How does an antibody grip a small, largely helical protein whose surface mixes oily and aromatic side chains with polar ones? Nonpolar groups need a close fit, while polar groups that lose their water need new hydrogen-bond partners. That is the problem posed by the carrier domain of linear gramicidin synthase subunit A from Brevibacillus parabrevis.

The target sequence is: APRTELEATLAHIWGEVLGIERIGIRDNFFELGGDSIKGLQIASRLQRINWTMVINHLFLYPTIEQIAPFVTSEQ

The starting antibody Fv is: VH: QVQLVQSGAEVKKPGASVKVSCKASGYTFTDIPMHWVRQAPGQGLEWMGYIMPKYGTTKYNEKFKGKATMTSDTSASTAYMELSSLRSDDTAVYYCARPEYRDAYLAYWGQGTTVTVSS VL: DIVMTQSPSTLSASVGDRVTITCKASQSIINFLAWYQQKPGKAPKLLISDATSLQSGVPSRFSGSGSGTEFTLTISSLQPDDFATYFCQQISFGTITFGQGTKLEIK

Predicted starting complex, target first:
């Protein structure tokens, strides 16, 4: 389960892009059917809410728990 | 001034184990995963895996599952890699390395720890 | 698994030469490729990230190009300090894979 606002937001956006109602923070993006196109869609949605997710992080750290420390706010 | 300082060289007999340390400074240890990479004499680089110190979670290259165990001590800002059941082909230099915060490529490396396994 | 293949394995060249090292991926990795330099007895040094982005402090004679499956590292005018082994590296699916390395020997 998400433990922070960031993790909850990531789970929501991943769920929307992947078509999955509930995303756990330890679920692997690629095992859920993610790919580079869906990764770019997630990054684009995060950017619209002023968060930056670097795509190459996702390919190395494919769970929300792993990638959350790298997602930054551009306030 | 990010620094990764590794423990000294080790000479071991086959069947023994070894634990290599990597002490980090100059950044918040728990914010960044620590990777381990090995290089056998005259050979290329092999990625072994990483540890996420904040949660203690690990990802191993399949080749090293059962051989390597990665741990960390967050109070000492130190990552460890233990190799078990050493064989002569485990002779290598073992590096710790971490990515830059803004990409996933390994920007900071320890000096390497030479582990020699001889019969 | 993605296989990274470098060519050539060894390259001999003179100071001032333009040299090119190639790295091929067995499947597309978009631009998720880095280049490293390693001198004898030292840890690798990151030169280029995301195929083309030169790291701070790396001389401008180094450049990277390519996308998809084929990538190149170019040294436009070889200097004595450039004697080293060069590795490409990709990230994919939670793993890192290095190429086998290219040893650059300076005459």

Every structure here, and every gain, loss or tie in binding, is computed rather than measured. Numbering is sequential along each chain. Each round alters the best design so far, called the parent, and is judged against it.

Problem: Is heavy-chain M52S favourable or unfavourable for binding?

Solution: It is predicted to be unfavourable, so the parent stays. Heavy-chain Met52, in CDR-H2, lies against the target's Gln66, whereas the serine variant cannot be placed reliably. Serine is probably too short to supply the same packing.

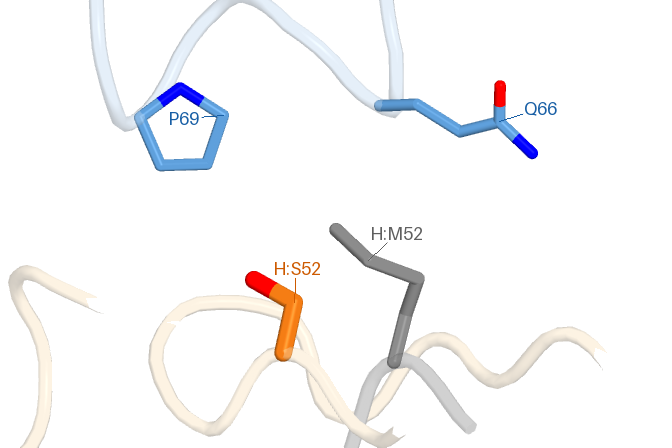
Heavy-chain M52S beside target Gln66 and Pro69, with the old side chain gray, the new one orange and target residues blue. Throughout, dashed lines are the polar contacts of just the one model drawn; the description keeps to bonds found in a majority of the models.

Problem: Should we expect heavy-chain T57Y to leave binding intact, or change it?

Solution: Predicted binding stays about the same, and the substitution is set aside. In CDR-H2, threonine only grazes target Glu65, while tyrosine packs against target Gln66 and hydrogen-bonds to it. Among other shifts, heavy-chain Tyr101 loses its contacts with target Pro69 and Thr72, so gains and losses may cancel.

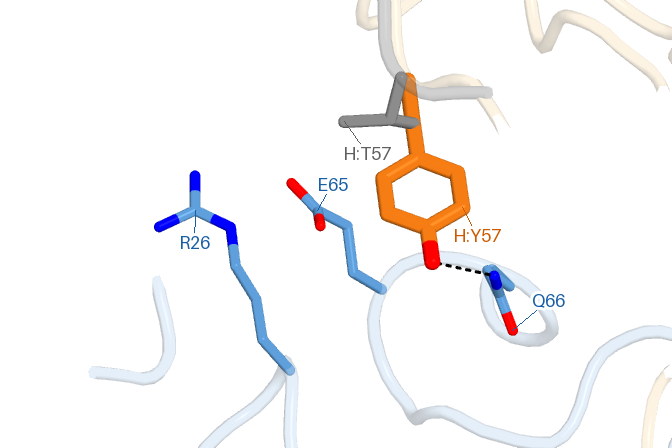
Heavy-chain T57Y with target Arg26, Glu65 and Gln66.

Problem: Should light-chain S92T be included in affinity maturation?

Solution: Yes; it slightly improves predicted binding and enters the parent. Serine at this CDR-L3 position hardly reaches target Phe59, but threonine packs against it. The added methyl group plausibly suits the nonpolar ring. The gain may be small because a hydrogen bond to the target's Pro69 backbone and some contacts with its Asn56 disappear.

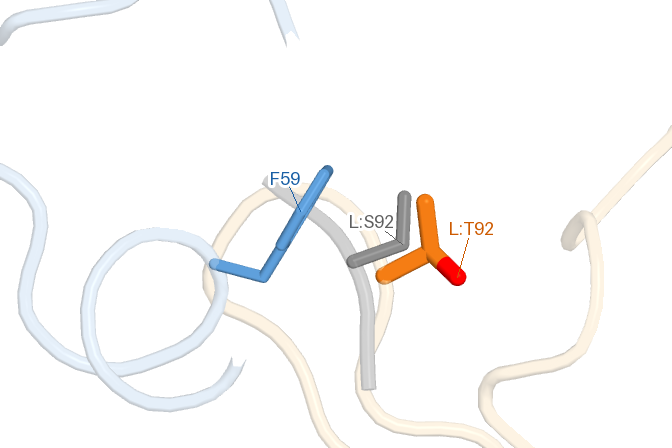
Light-chain S92T with target Phe59.

Problem: Would the heavy-chain D103G variant bind less well than the parent?

Solution: Yes, it is expected to bind less well, and aspartate stays. Heavy-chain Asp103, in CDR-H3, hydrogen-bonds through its backbone to target His57; the variant has no dependable pose. Glycine could make the same backbone bond, so the likelier cause is that its flexibility loosens the loop presenting that bond.

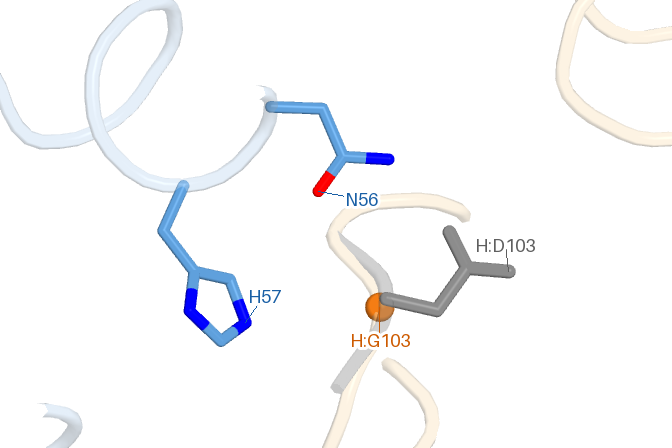
Heavy-chain D103G with target Asn56 and His57.

Problem: Does heavy-chain Y50M cost us anything in binding?

Solution: Yes, modelled binding falls, so tyrosine is kept. Heavy-chain Tyr50, in CDR-H2, rests on target Tyr61 and hydrogen-bonds to the target's Gln66 and Leu60 backbone. With methionine, the arrangement is uncertain. A flexible thioether probably cannot replace both a flat ring and a hydroxyl.

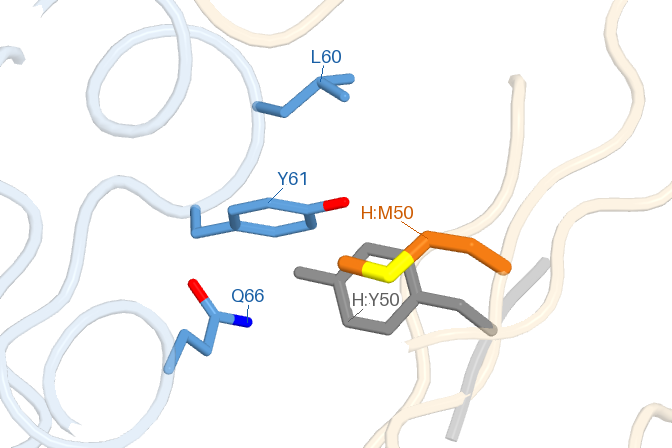
Heavy-chain Y50M with target Leu60, Tyr61 and Gln66.

Problem: Is the light-chain G94V version a better binder than the parent?

Solution: No, they are predicted to be on par, and glycine remains. Either residue at this CDR-L3 position makes a backbone-to-backbone hydrogen bond with target Phe59. Valine adds packing on target Pro62, but light-chain Thr92 loses its contact with target Phe59, and heavy-chain Lys54 approaches the similarly charged target Arg3. These changes may offset the new packing.

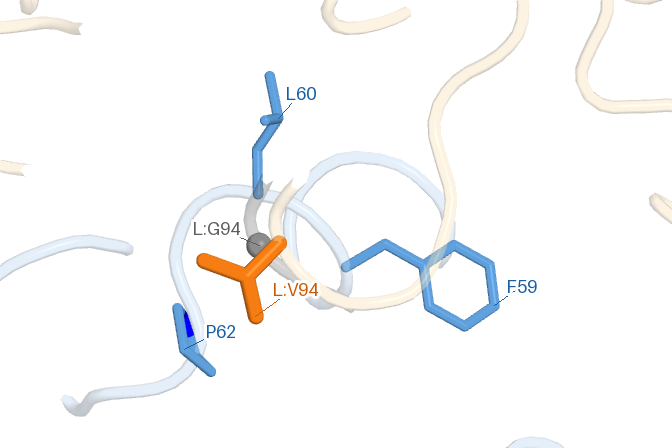
Light-chain G94V with target Phe59, Leu60 and Pro62.

Problem: Is heavy-chain P33L favourable or unfavourable for binding?

Solution: It is predicted to be strongly unfavourable and is dropped. Heavy-chain Pro33, in CDR-H1, nestles against target Tyr61 and Phe70, and no trustworthy pose emerges with leucine. Proline's compact ring packs well on aromatic faces and restrains the backbone; the longer, more mobile leucine may spoil both fit and loop shape.

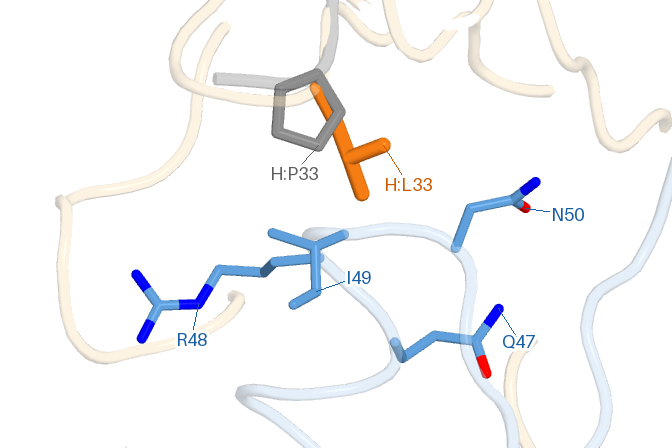
Heavy-chain P33L, with the parent laid onto the variant's pose, beside target Gln47, Arg48, Ile49 and Asn50.

Problem: Should we expect heavy-chain T30Y to change binding, or leave it intact?

Solution: Computed binding is essentially intact, and the parent is unchanged. Neither residue at this CDR-H1 position keeps steady contact with the target. Although some contacts shift elsewhere, the added ring apparently has nothing to pack against.

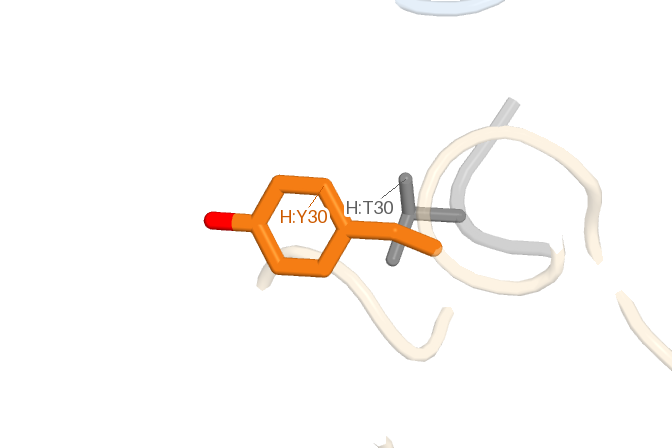
Heavy-chain T30Y, with no target residue near enough to draw.

Problem: Does heavy-chain M52F belong in affinity maturation?

Solution: It is optional; predicted binding seems unaffected, so methionine stays. Methionine lies against target Gln66 and Pro69 in this parent, while phenylalanine meets target Tyr61 and Gln66. Hydrogen bonds come and go elsewhere, with heavy-chain Tyr50 losing its bond to target Gln66. The ring appears to trade one adequate fit for another.

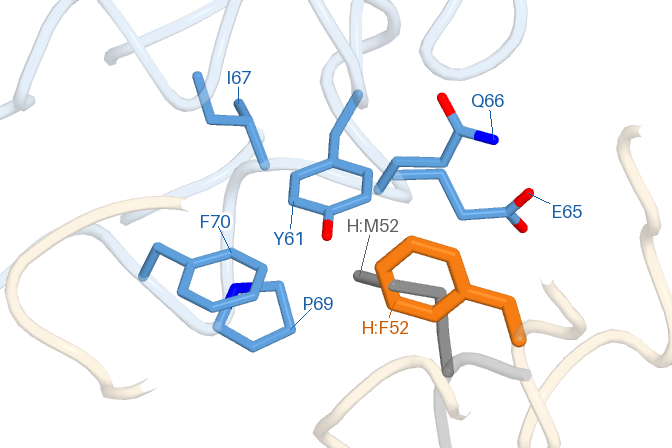
Heavy-chain M52F with target residues including Tyr61, Gln66, Pro69 and Phe70.

Problem: Would the heavy-chain R102S variant bind less well than the parent?

Solution: No, it is modelled to bind about as well, and it is not carried forward. This CDR-H3 arginine only brushes target Thr52, Val54, His57, Thr72 and Glu74; serine still skims the target's Val54 and His57. The long, charged side chain seems to contribute little, despite the nearby glutamate.

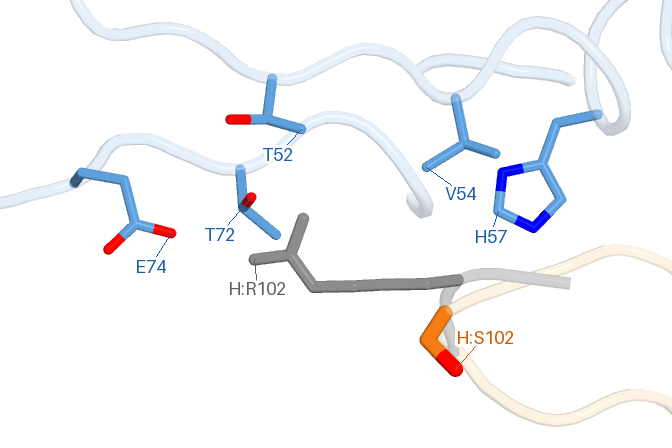
Heavy-chain R102S with target Thr52, Val54, His57, Thr72 and Glu74.

Problem: Does heavy-chain P99I/Y101R/A104G cost us anything in binding?

Solution: No, predicted binding improves, and all three CDR-H3 substitutions join light-chain S92T in the parent. Heavy-chain Ile99 packs against target Tyr61, which proline scarcely reaches. Heavy-chain Arg101 keeps tyrosine's backbone hydrogen bond to target His57, exchanges packing on target Thr72 for Phe70, and bonds to the target's Pro69 backbone. Heavy-chain Gly104 largely gives up alanine's packing on target Asn56 and Leu60, while light-chain Phe32 and Ile91 gain contact with target Ile55 and Asn56, respectively. Better coverage of the target's aromatic rings may explain the gain, but no single substitution can be credited.

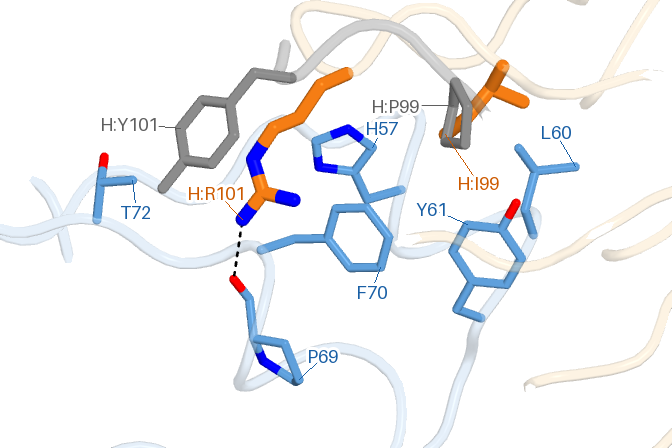
Heavy-chain P99I/Y101R with target His57, Leu60, Tyr61, Pro69, Phe70 and Thr72.

Problem: Is the heavy-chain M52Y version a better binder than the parent?

Solution: Yes, it is predicted to be better, and it becomes the parent. Tyrosine retains methionine's packing on target Gln66, hydrogen-bonds to that residue's backbone and reaches target Phe70. Heavy-chain His35 also gains packing on target Tyr61. Since phenylalanine is neutral here and serine unfavourable, a hydroxyl held out on a ring may be what helps, although those variants come from earlier parents.

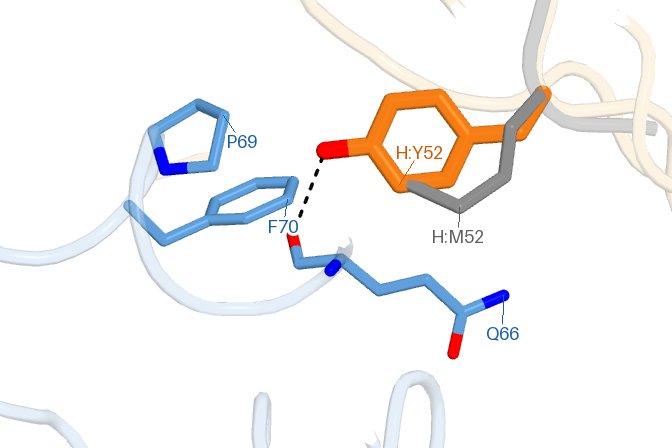
Heavy-chain M52Y with target Gln66, Pro69 and Phe70.

Problem: Is heavy-chain D31F favourable or unfavourable for binding?

Solution: It is computed to be unfavourable, so aspartate remains. This CDR-H1 aspartate lies at the fringe of target Phe70, and phenylalanine makes only glancing contact with target Pro69 and Phe70. The contacts do not explain the loss, though the new ring evidently finds no snug seat.

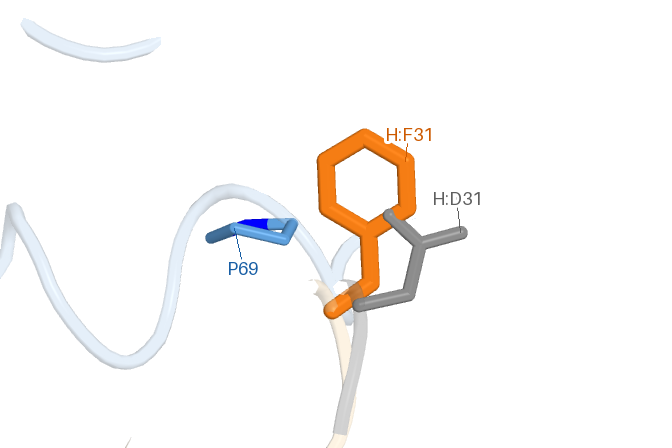
Heavy-chain D31F with target Pro69.

Problem: Should we expect heavy-chain G104V to leave binding intact, or change it?

Solution: Predicted binding changes for the worse, and glycine stays. Valine presses on target Asn56, His57 and Leu60, which glycine merely skirts. Other packing appears too, but heavy-chain Pro33 loses contact with target Phe70, heavy-chain His35 its packing on target Tyr61, and heavy-chain Tyr50 its bond to target Gln66. The branched side chain may wedge the partners out of their preferred fit.

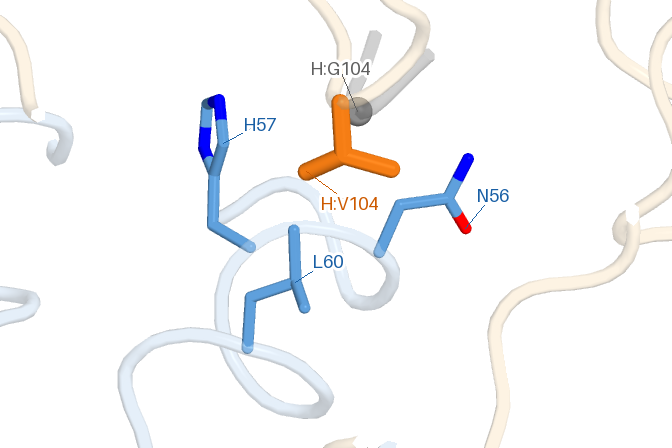
Heavy-chain G104V with target Asn56, His57 and Leu60.

Problem: Should heavy-chain G104Q be included in affinity maturation?

Solution: No; it severely undermines predicted binding and is rejected. Glycine sits lightly beside target Asn56, His57 and Leu60, whereas the glutamine variant cannot be positioned with confidence. Together with valine, this suggests a space too tight for a large side chain, whether oily or polar.

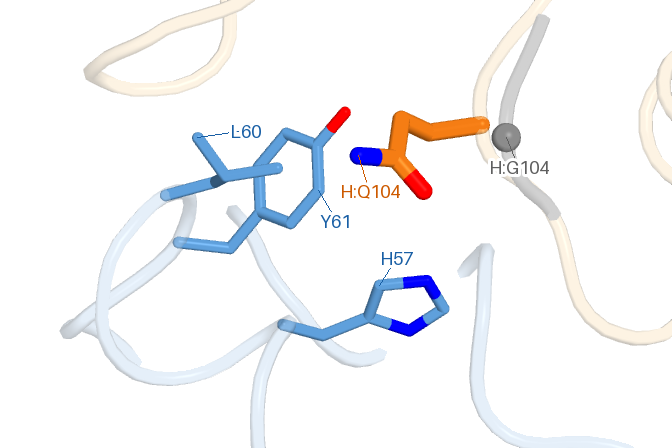
Heavy-chain G104Q, with the parent laid onto the variant's pose, beside target His57, Leu60 and Tyr61.

The best design overall combines light-chain S92T with heavy-chain M52Y/P99I/Y101R/A104G. It is predicted to bind far better than the starting antibody, with moderate confidence in the modelled interface.

Its sequence is: VH: QVQLVQSGAEVKKPGASVKVSCKASGYTFTDIPMHWVRQAPGQGLEWMGYIYPKYGTTKYNEKFKGKATMTSDTSASTAYMELSSLRSDDTAVYYCARIERRDGYLAYWGQGTTVTVSS VL: DIVMTQSPSTLSASVGDRVTITCKASQSIINFLAWYQQKPGKAPKLLISDATSLQSGVPSRFSGSGSGTEFTLTISSLQPDDFATYFCQQITFGTITFGQGTKLEIK

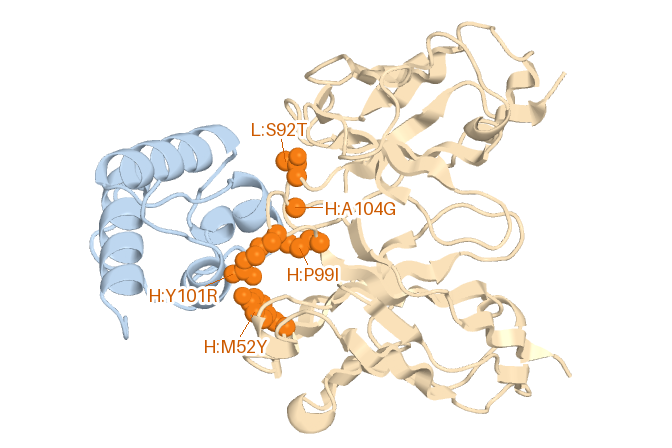
The final complex, with the target pale blue, the antibody pale orange and side chains that differ from the start as orange spheres.

The predictions favour a binder that covers the target's Tyr61 and Phe70 with closely fitting side chains: compact heavy-chain Pro33, hydrogen-bonding His35, and nonpolar Ile99 with long Arg101, the last two supported only as a set with Gly104. At heavy-chain positions 50 and 52 they favour tyrosines, which both pack and hydrogen-bond around target Gln66. Light-chain Phe32, Ile91, Thr92 and Ile96 supply nonpolar surface for target Ile55, Phe59 and Leu60. Polar partners complete the fit, with light-chain Asp50 meeting target Asn56 and the backbones of heavy-chain Arg101 and Asp103 meeting target His57.

On the heavy chain, the predictions argue against bulk at 104, leucine at 33, methionine at 50, serine at 52 and glycine at 103. Extra aromatic rings at peripheral heavy-chain positions 30, 31 and 57 bring no predicted gain, and at 31 a loss. Added contact appears most useful when it leaves the fit around the target's Tyr61, Gln66 and Phe70 undisturbed.